# Nanobody variants against flagellar protein FlbD

Target, bacterial flagellar protein FlbD: MVELTRIDGTRFYLNSDLIEVIEANHDTHITLTNGHRYICSEPPEVIVERIAEFRRKSTGFVVRRAS

Starting nanobody, numbered sequentially along its chain: QLQLVESGGGLVQPGGSLRLSCEASGFIARILYGYWYRQAPGKQRELVAQIDSDGEGYYADSVKGRFTISRDNAKNTVYLQMNSLRPEDTAIYYCVTYTFGRSRYRQYWGKGTPVTVSS

Predicted structure:
Amino acid sequence: MVELTRIDGTRFYLNSDLIEVIEANHDTHITLTNGHRYICSEPPEVIVERIAEFRRKSTGFVVRRAS
Amino acid sequence: QLQLVESGGGLVQPGGSLRLSCEASGFIARILYGYWYRQAPGKQRELVAQIDSDGEGYYADSVKGRFTISRDNAKNTVYLQMNSLRPEDTAIYYCVTYTFGRSRYRQYWGKGTPVTVSS
């Protein structure tokens, strides 16, 4: 899981195992493996580091959500 | 889309060693983060090793001291050296990478390579 911030300041969570692409285009755009797209205020490098940090702390946790 | 190709799995006796490789076939972007997951029959998939962008490795307690993650940027490959293997290490091992190019990060999952530790 990774916690992100919408442009209006509200928080939301994404399953980081489903993220396919993270790119900057004014704001940050996230494309999931199912094609859904999200916009957040965090820069791409911050997001990738949060995912890495979450993964470093986890042992035996559930991986990607199927369907 | 580009694929990760895992290799090096197989059947090995307890106490033996295997070296897994994860090559980013057709990639021109550099690998920044590498991960090895495993999933044994009837169990949840678990992260066993991680290599960050600076080359520092992190390990689950169950494999610390026995497994070593590394990478070779010239070959665009991530490795997992597995020593002192035990029957409980039997699983399908999956490689996961984040690559970076042109301000875009992409995450890829390999298809998995089976490892069996049995006498």

All structures and effects on binding described here were computed, not measured.

## The CDR loops along the target's strand and helix

Round 1 made Tyr58→Gln + Tyr105→Met in the starting nanobody, the first parent. Tyr58, in CDR2, lay against target Arg56. Tyr105, in CDR3, formed a backbone hydrogen bond with Ile22 on a target strand and rested against Pro44, Glu45 and Val48 on a target helix. The variant ranked far worse than the parent and could not be placed reliably on the target. Lost aromatic packing was a plausible cause, although this round could not separate the two mutations.

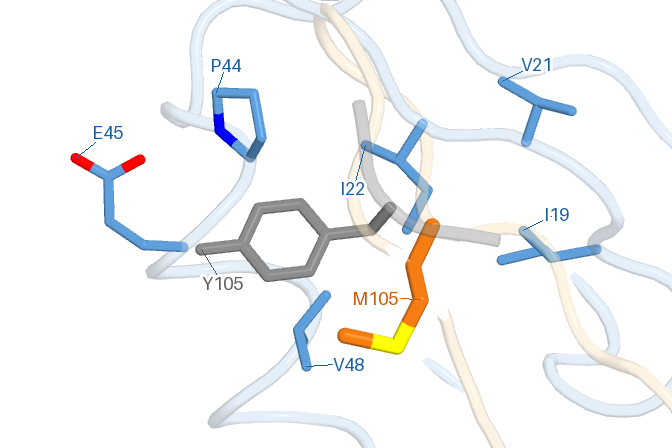
Tyr105→Met overlaid on the parent's pose, with the old side chain gray, the new one orange, and target residues including Ile22, Pro44 and Val48 blue. These views use one predicted model apiece and draw its polar contacts as dashes; a bond that most other predictions lack is treated as absent in the text.

Round 2 combined Leu32→Ala + Ser103→Gly. Leu32, in CDR1, had no consistent contact with the target, and Ser103, in CDR3, only grazed target Ile22, Glu23 and Ala24. Predicted binding was improved, and the variant became the parent. Ala32 stayed off the interface, Gly103 brushed target Glu23 and Ala24, and binder Asp52 now sat near the like-charged target Glu49. These contacts did not explain the gain, though either smaller residue may have eased the shape of its loop.

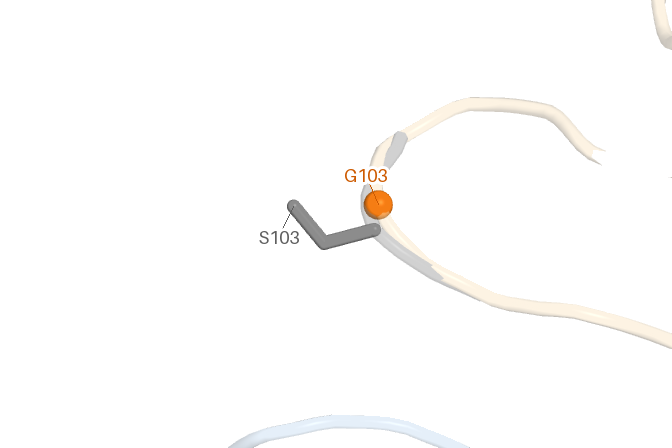
Ser103→Gly, with no target residue near enough to be drawn.

Round 3 tried Tyr33→Ile + Gly103→Ala. Tyr33, in CDR1, covered Val48 and Ala52 on the target helix and hydrogen-bonded to its Glu49, while Gly103 lay at the fringe of the strand. The pair scored far below the parent. Ile33 kept the hydrophobic contacts without the hydrogen bond, and Ala103 remained peripheral. Binder Tyr98 also lost target Val48, and binder Gln107 lost its bonds to target Ile19 and Arg55. The missing tyrosine hydroxyl may have mattered, but neither mutation was tested alone.

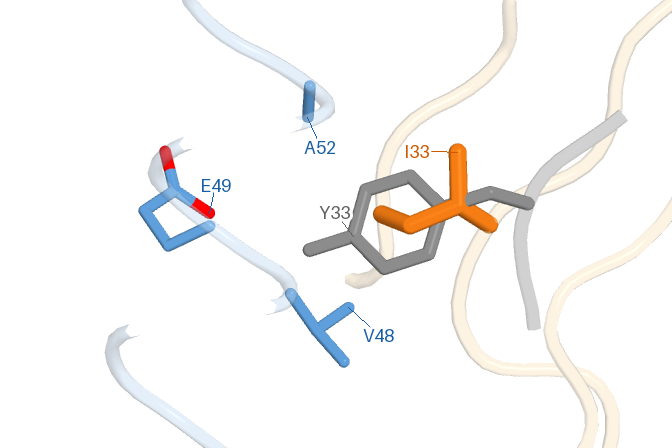
Tyr33→Ile beside target Val48, Glu49 and Ala52.

Round 4 made only Tyr105→Val, replacing the ring that lay on target Pro44, Glu45 and Val48. Predicted affinity was much lower. Val105 retained the backbone bond to target Ile22 but reached none of the three helix residues. This suggested that backbone pairing was insufficient without a side chain spanning the gap to the helix.

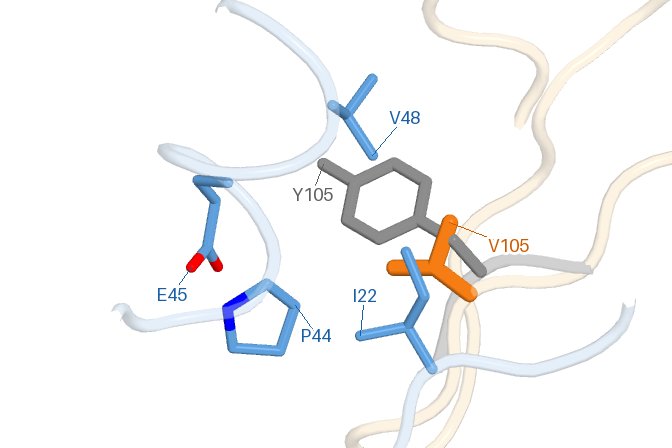
Tyr105→Val with target Ile22, Pro44, Glu45 and Val48.

Round 5 paired Tyr58→Trp + Tyr105→Leu. In this parent, Tyr58 touched target Arg56, Phe61 and Val63, and Tyr105 linked the target's strand and helix. The variant ranked far worse, with no dependable binding geometry. Leucine may have been a poor substitute for a flat ring, or tryptophan may have been too bulky for its site.

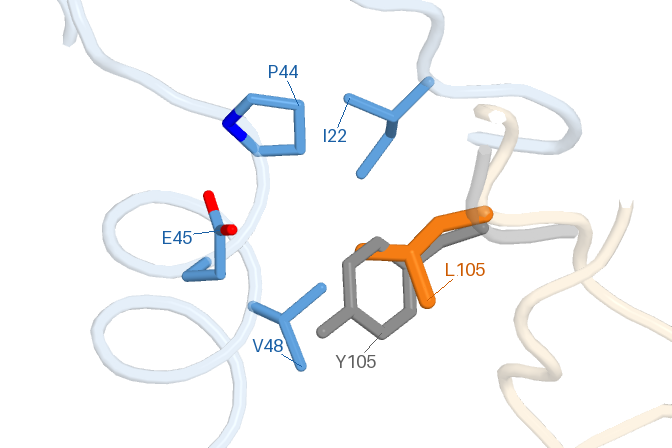
Tyr105→Leu near target Ile22, Pro44, Glu45 and Val48.

Round 6 tested Tyr105→Met alone, at the same contact with target Ile22, Pro44, Glu45 and Val48. It was predicted to weaken binding greatly, and the modelled complex was uncertain. Methionine was therefore damaging even with binder Tyr58 intact, probably because a flexible chain could not reproduce the ring's broad, rigid surface.

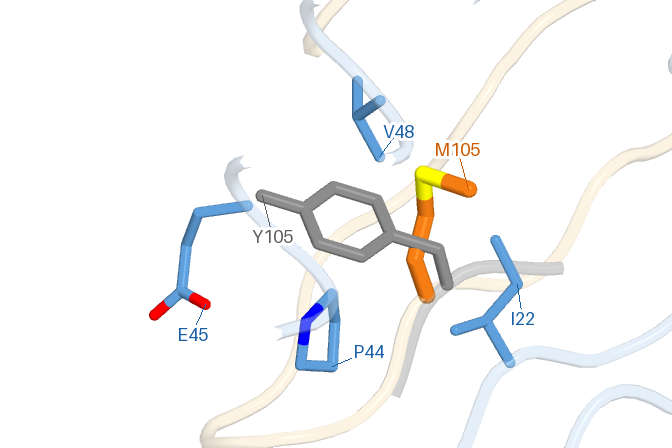
Tyr105→Met among target Ile22, Pro44, Glu45 and Val48.

Round 7 introduced Gln107→Asp in CDR3. Gln107 hydrogen-bonded to the backbone of target Asp17 and Ile19 and to target Arg55, while its own backbone paired with target Glu20. The variant scored far below the parent and gave no trustworthy contacts. Aspartate is shorter and lacks glutamine's amide donor, so it probably broke this network while bringing negative charge near acidic target residues.

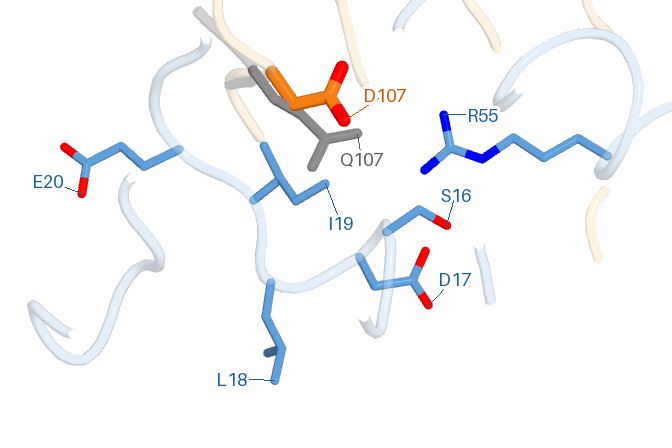
Gln107→Asp overlaid on the parent's pose, near target Asp17, Ile19, Glu20 and Arg55.

## CDR2 and the other loops, from the helix to the target's tail

Round 8 made Asp52→Phe + Tyr58→Leu in CDR2. Asp52 formed a salt bridge with target Arg56 despite lying near target Glu49, and Tyr58 leaned on target Arg56, Phe61 and Val63. Predicted binding was sharply reduced, and no clear docking emerged. Removing both a charge partner and an aromatic neighbor from that arginine may have outweighed any relief of repulsion.

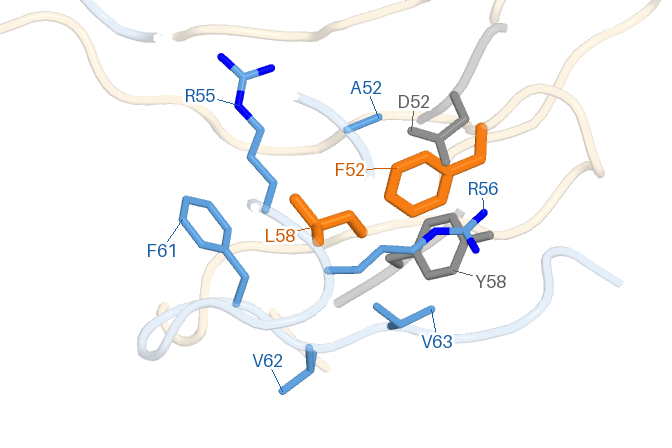
Asp52→Phe + Tyr58→Leu around target Arg55, Arg56, Phe61 and Val63.

Round 9 joined Gly57→Glu + Tyr105→Asn. Gly57, in CDR2, skimmed Arg64 in the target's tail, while Tyr105 bridged target Ile22 and the helix around Val48. The variant ranked far worse, and its position on the target was unresolved. Loss of the ring fitted the earlier results, though the added glutamate could also have contributed.

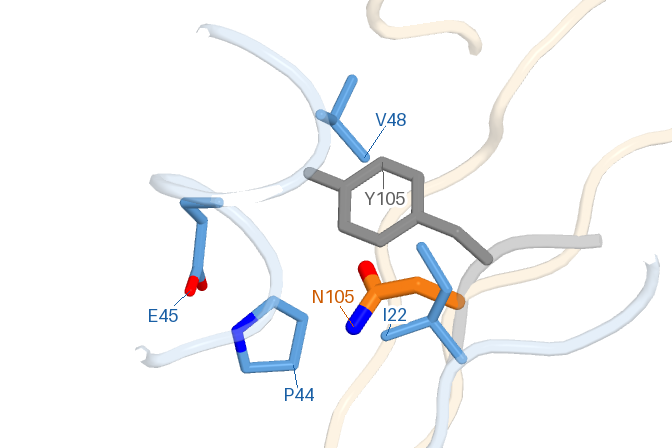
Tyr105→Asn beside target Ile22, Pro44, Glu45 and Val48.

Round 10 tested Gln50→Phe + Glu56→Asp, both in CDR2. Gln50 hydrogen-bonded to the backbone of target Ala52 and touched target Phe61. Glu56 held target Arg65 through packing, a salt bridge and a bond to its backbone. Predicted affinity was far lower. Phe50 lay against target Ala52 and Arg55 without the hydrogen bond, and the shorter Asp56 lost Arg65, only grazing target Val63 and Arg64. Either loss of polar contact could have been responsible.

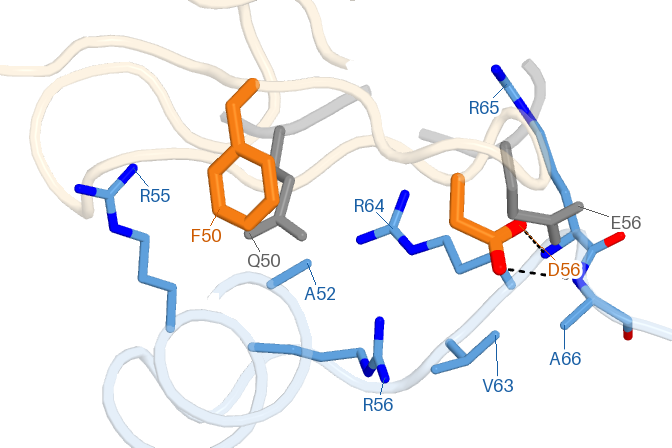
Gln50→Phe + Glu56→Asp with target Ala52, Arg55, Val63, Arg64 and Arg65.

Round 11 made Tyr33→Gly, at the CDR1 contact with target Val48, Glu49 and Ala52. It scored far below the parent, with no reliable bound arrangement. Having no side chain, glycine presumably gave up both the packing and the hydrogen bond, and it may also have loosened the loop.

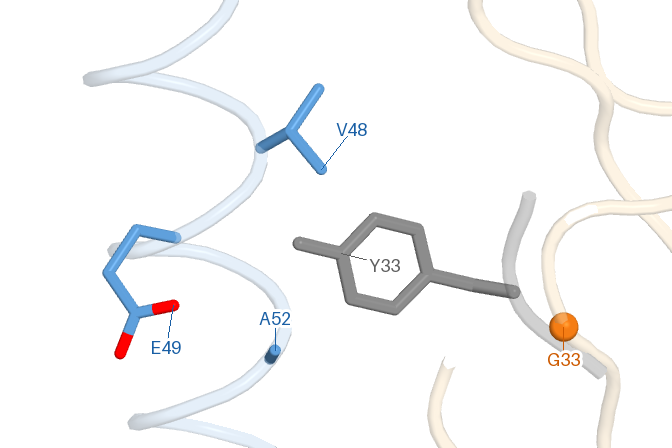
Tyr33→Gly opposite target Val48, Glu49 and Ala52.

Round 12 introduced Tyr59→Trp in CDR2, where the tyrosine rested against target Arg64. The variant ranked better and was carried forward as the parent. Trp59 made no persistent target contact in this model, while binder Arg106 gained packing against target Glu20. The local contacts offered no explanation, so the benefit may have been indirect.

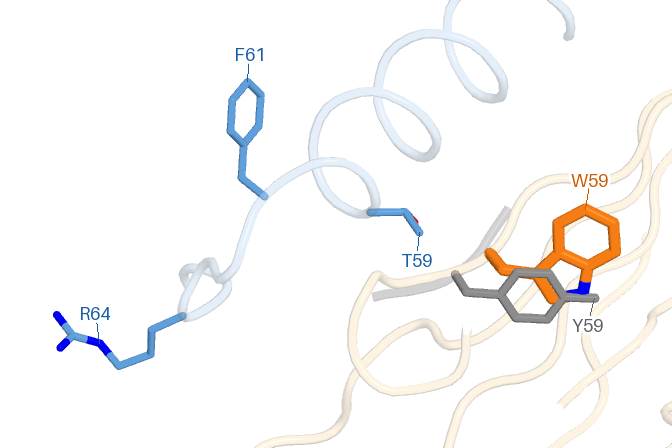
Tyr59→Trp with target Thr59, Phe61 and Arg64.

Round 13 combined Gln50→Phe + Gly57→Ala. Gln50 still bonded to the backbone of target Ala52, whereas Gly57 now had no regular partner. The pair was predicted to weaken binding substantially. Phe50 lay against target Arg56, whose salt bridge with binder Asp52 disappeared, and Ala57 stayed clear of the interface. Disruption around that arginine was a possible cause, though this round alone could not assign it to one mutation.

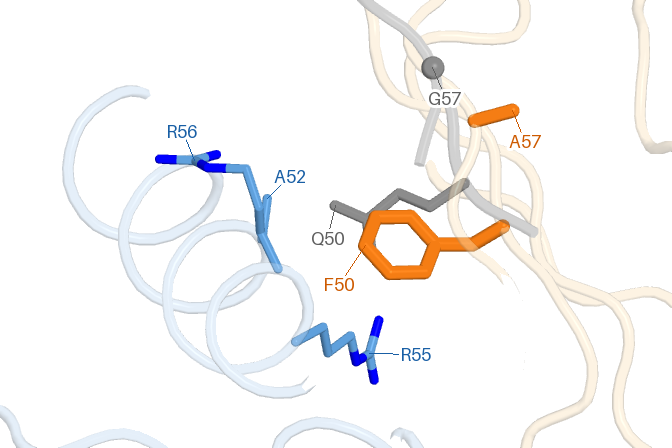
Gln50→Phe + Gly57→Ala near target Ala52, Arg55 and Arg56.

## The helix face from Pro44 to Arg56

Round 14 tried Tyr33→Trp, exchanging the ring that covered target Val48 and Ala52 and bonded to Glu49. Predicted binding was greatly reduced, and the complex could not be modelled with confidence. Aromatic character alone seemed insufficient, since tryptophan is larger and lacks tyrosine's hydroxyl.

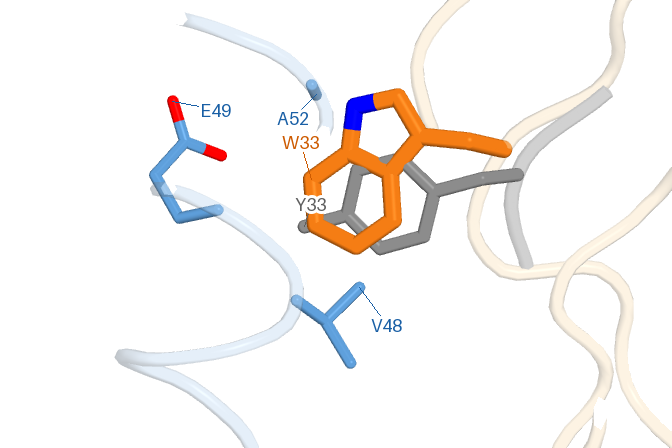
Tyr33→Trp facing target Val48, Glu49 and Ala52.

Round 15 made Tyr105→Asn by itself, where tyrosine paired with target Ile22 and lay over Pro44, Glu45 and Val48. It ranked far worse and yielded no convincing placement. Asparagine thus did harm without any change at binder position 57, probably because a small polar amide could not cover the largely nonpolar patch.

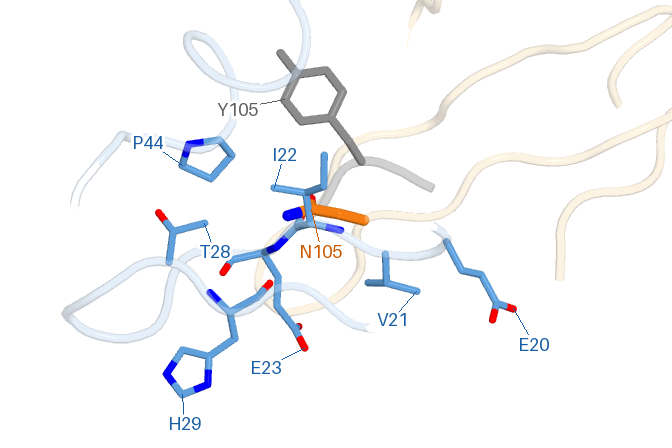
Tyr105→Asn overlaid on the parent's pose, near target Val21, Ile22, Glu23 and Pro44.

Round 16 paired Tyr33→Glu + Gly103→Met. Tyr33 engaged target Val48, Glu49 and Ala52, and Gly103 lightly touched the strand from Ile22 to Ala24. The variant scored far below the parent. Glu33 kept contact with target Val48 but put a negative charge beside Glu49, while Met103 stayed marginal. Binder Gln50 lost its hydrogen bond and binder Asp52 its salt bridge. Charge repulsion was a likely contributor, although a cost from methionine could not be excluded.

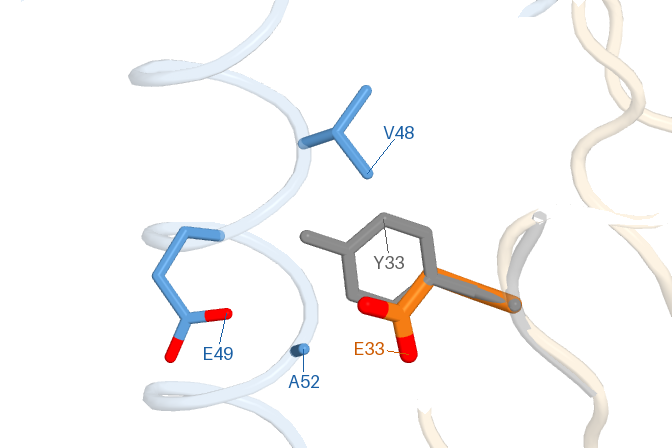
Tyr33→Glu next to target Val48, Glu49 and Ala52.

Round 17 tested Tyr35→Asp in CDR1, where the ring lay against target Arg55. Predicted affinity was lower, though the drop was smaller than the preceding ones. Asp35 formed a salt bridge with that arginine, but binder Asp52 lost its bridge to target Arg56, which now hydrogen-bonded to binder Gln50. The new charge pair apparently did not repay the loss of the ring and of the neighboring bridge.

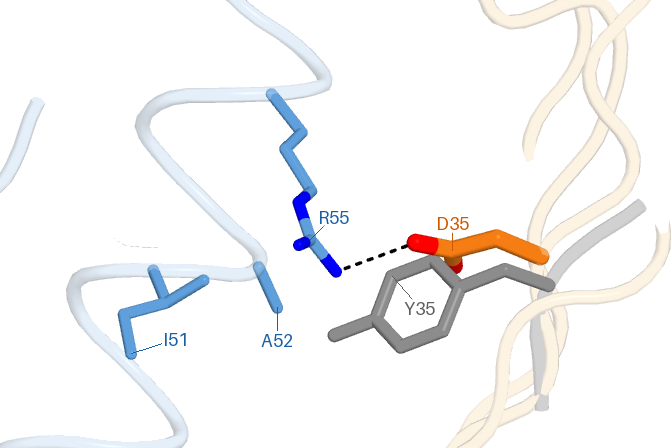
Tyr35→Asp with target Ile51, Ala52 and Arg55.

Round 18 isolated Gln50→Phe, replacing the amide bonded to the backbone of target Ala52. It ranked far worse. As in round 13, Phe50 settled against target Arg56, and binder Asp52 lost its salt bridge. Phenylalanine alone was enough for a large penalty, and the missing bond to Ala52, common to all three Phe50 variants, was the most consistent explanation.

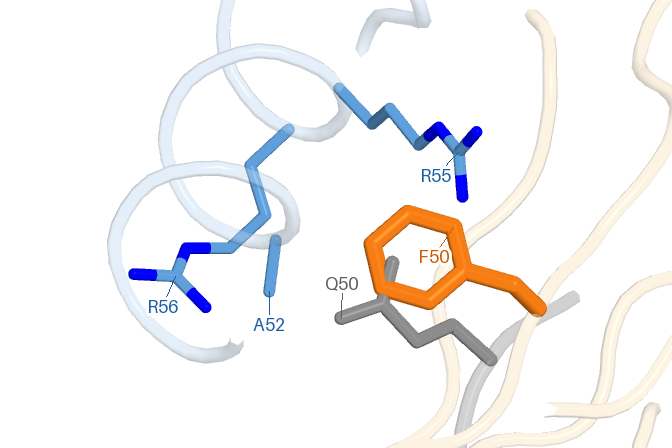
Gln50→Phe beside target Ala52, Arg55 and Arg56.

Round 19 made Tyr98→Leu in CDR3, where tyrosine touched target Val48 and Ile51. The variant scored above the parent and replaced it. Leu98 kept only the Val48 contact, and framework Trp109 gained a hydrogen bond to the backbone of target Asp17. Binder Tyr105 lost contact with target Glu45, as did binder Arg106 with target Glu20. A smaller hydrophobic residue may have let CDR3 settle more favorably, but these mixed changes did not establish why.

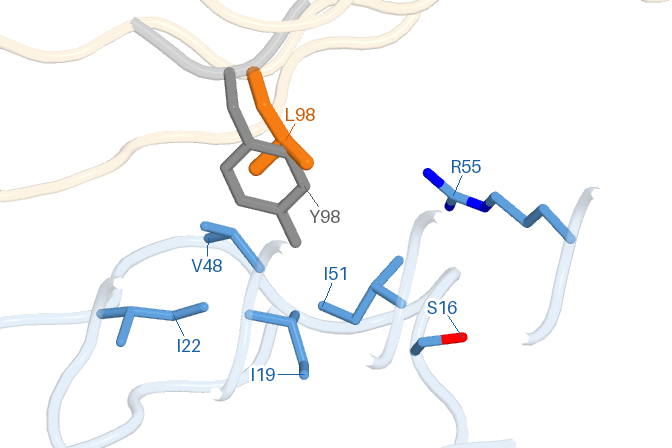
Tyr98→Leu among target Ile19, Ile22, Val48, Ile51 and Arg55.

## The whole interface

The best design came from round 19 and carried Leu32→Ala + Tyr59→Trp + Tyr98→Leu + Ser103→Gly. It ranked far better than the starting nanobody, with a confidently predicted interface in which Trp59 did rest against target Arg64.

Final sequence: QLQLVESGGGLVQPGGSLRLSCEASGFIARIAYGYWYRQAPGKQRELVAQIDSDGEGYWADSVKGRFTISRDNAKNTVYLQMNSLRPEDTAIYYCVTLTFGRGRYRQYWGKGTPVTVSS

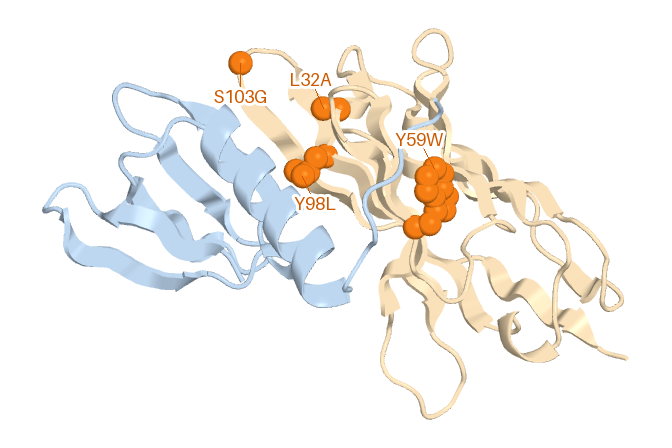
The final complex, with the target pale blue, the binder pale orange and side chains that differ from the start as orange spheres.

The predictions favored a binder that paired its CDR3 backbone with the target strand while covering the adjacent helix. Binder Tyr105 did both, bonding to target Ile22 and laying its ring over Pro44 and Val48. Binder Gln107 supplied a neutral amide for the target backbone and Arg55, and binder Tyr33 combined packing on target Val48 and Ala52 with a hydrogen bond to Glu49.

Around the target's arginines, the favored design mixed packing with polar contacts. Binder Tyr35, Tyr37 and Leu47 surrounded Arg55, binder Asp52 and Tyr58 met Arg56, and binder Gln50 bonded to the helix backbone. Of these, only Tyr35 and Gln50 were mutated singly. The predictions also preferred leucine at binder position 98, tryptophan at 59, and small residues at 32 and 103 as a pair, for reasons the contacts left unclear.

They argued against aliphatic or small polar residues at binder position 105, glycine or tryptophan at 33, phenylalanine at 50, and aspartate at 35 or 107. Isoleucine and glutamate at 33 were also suspect, although they appeared only in double mutants.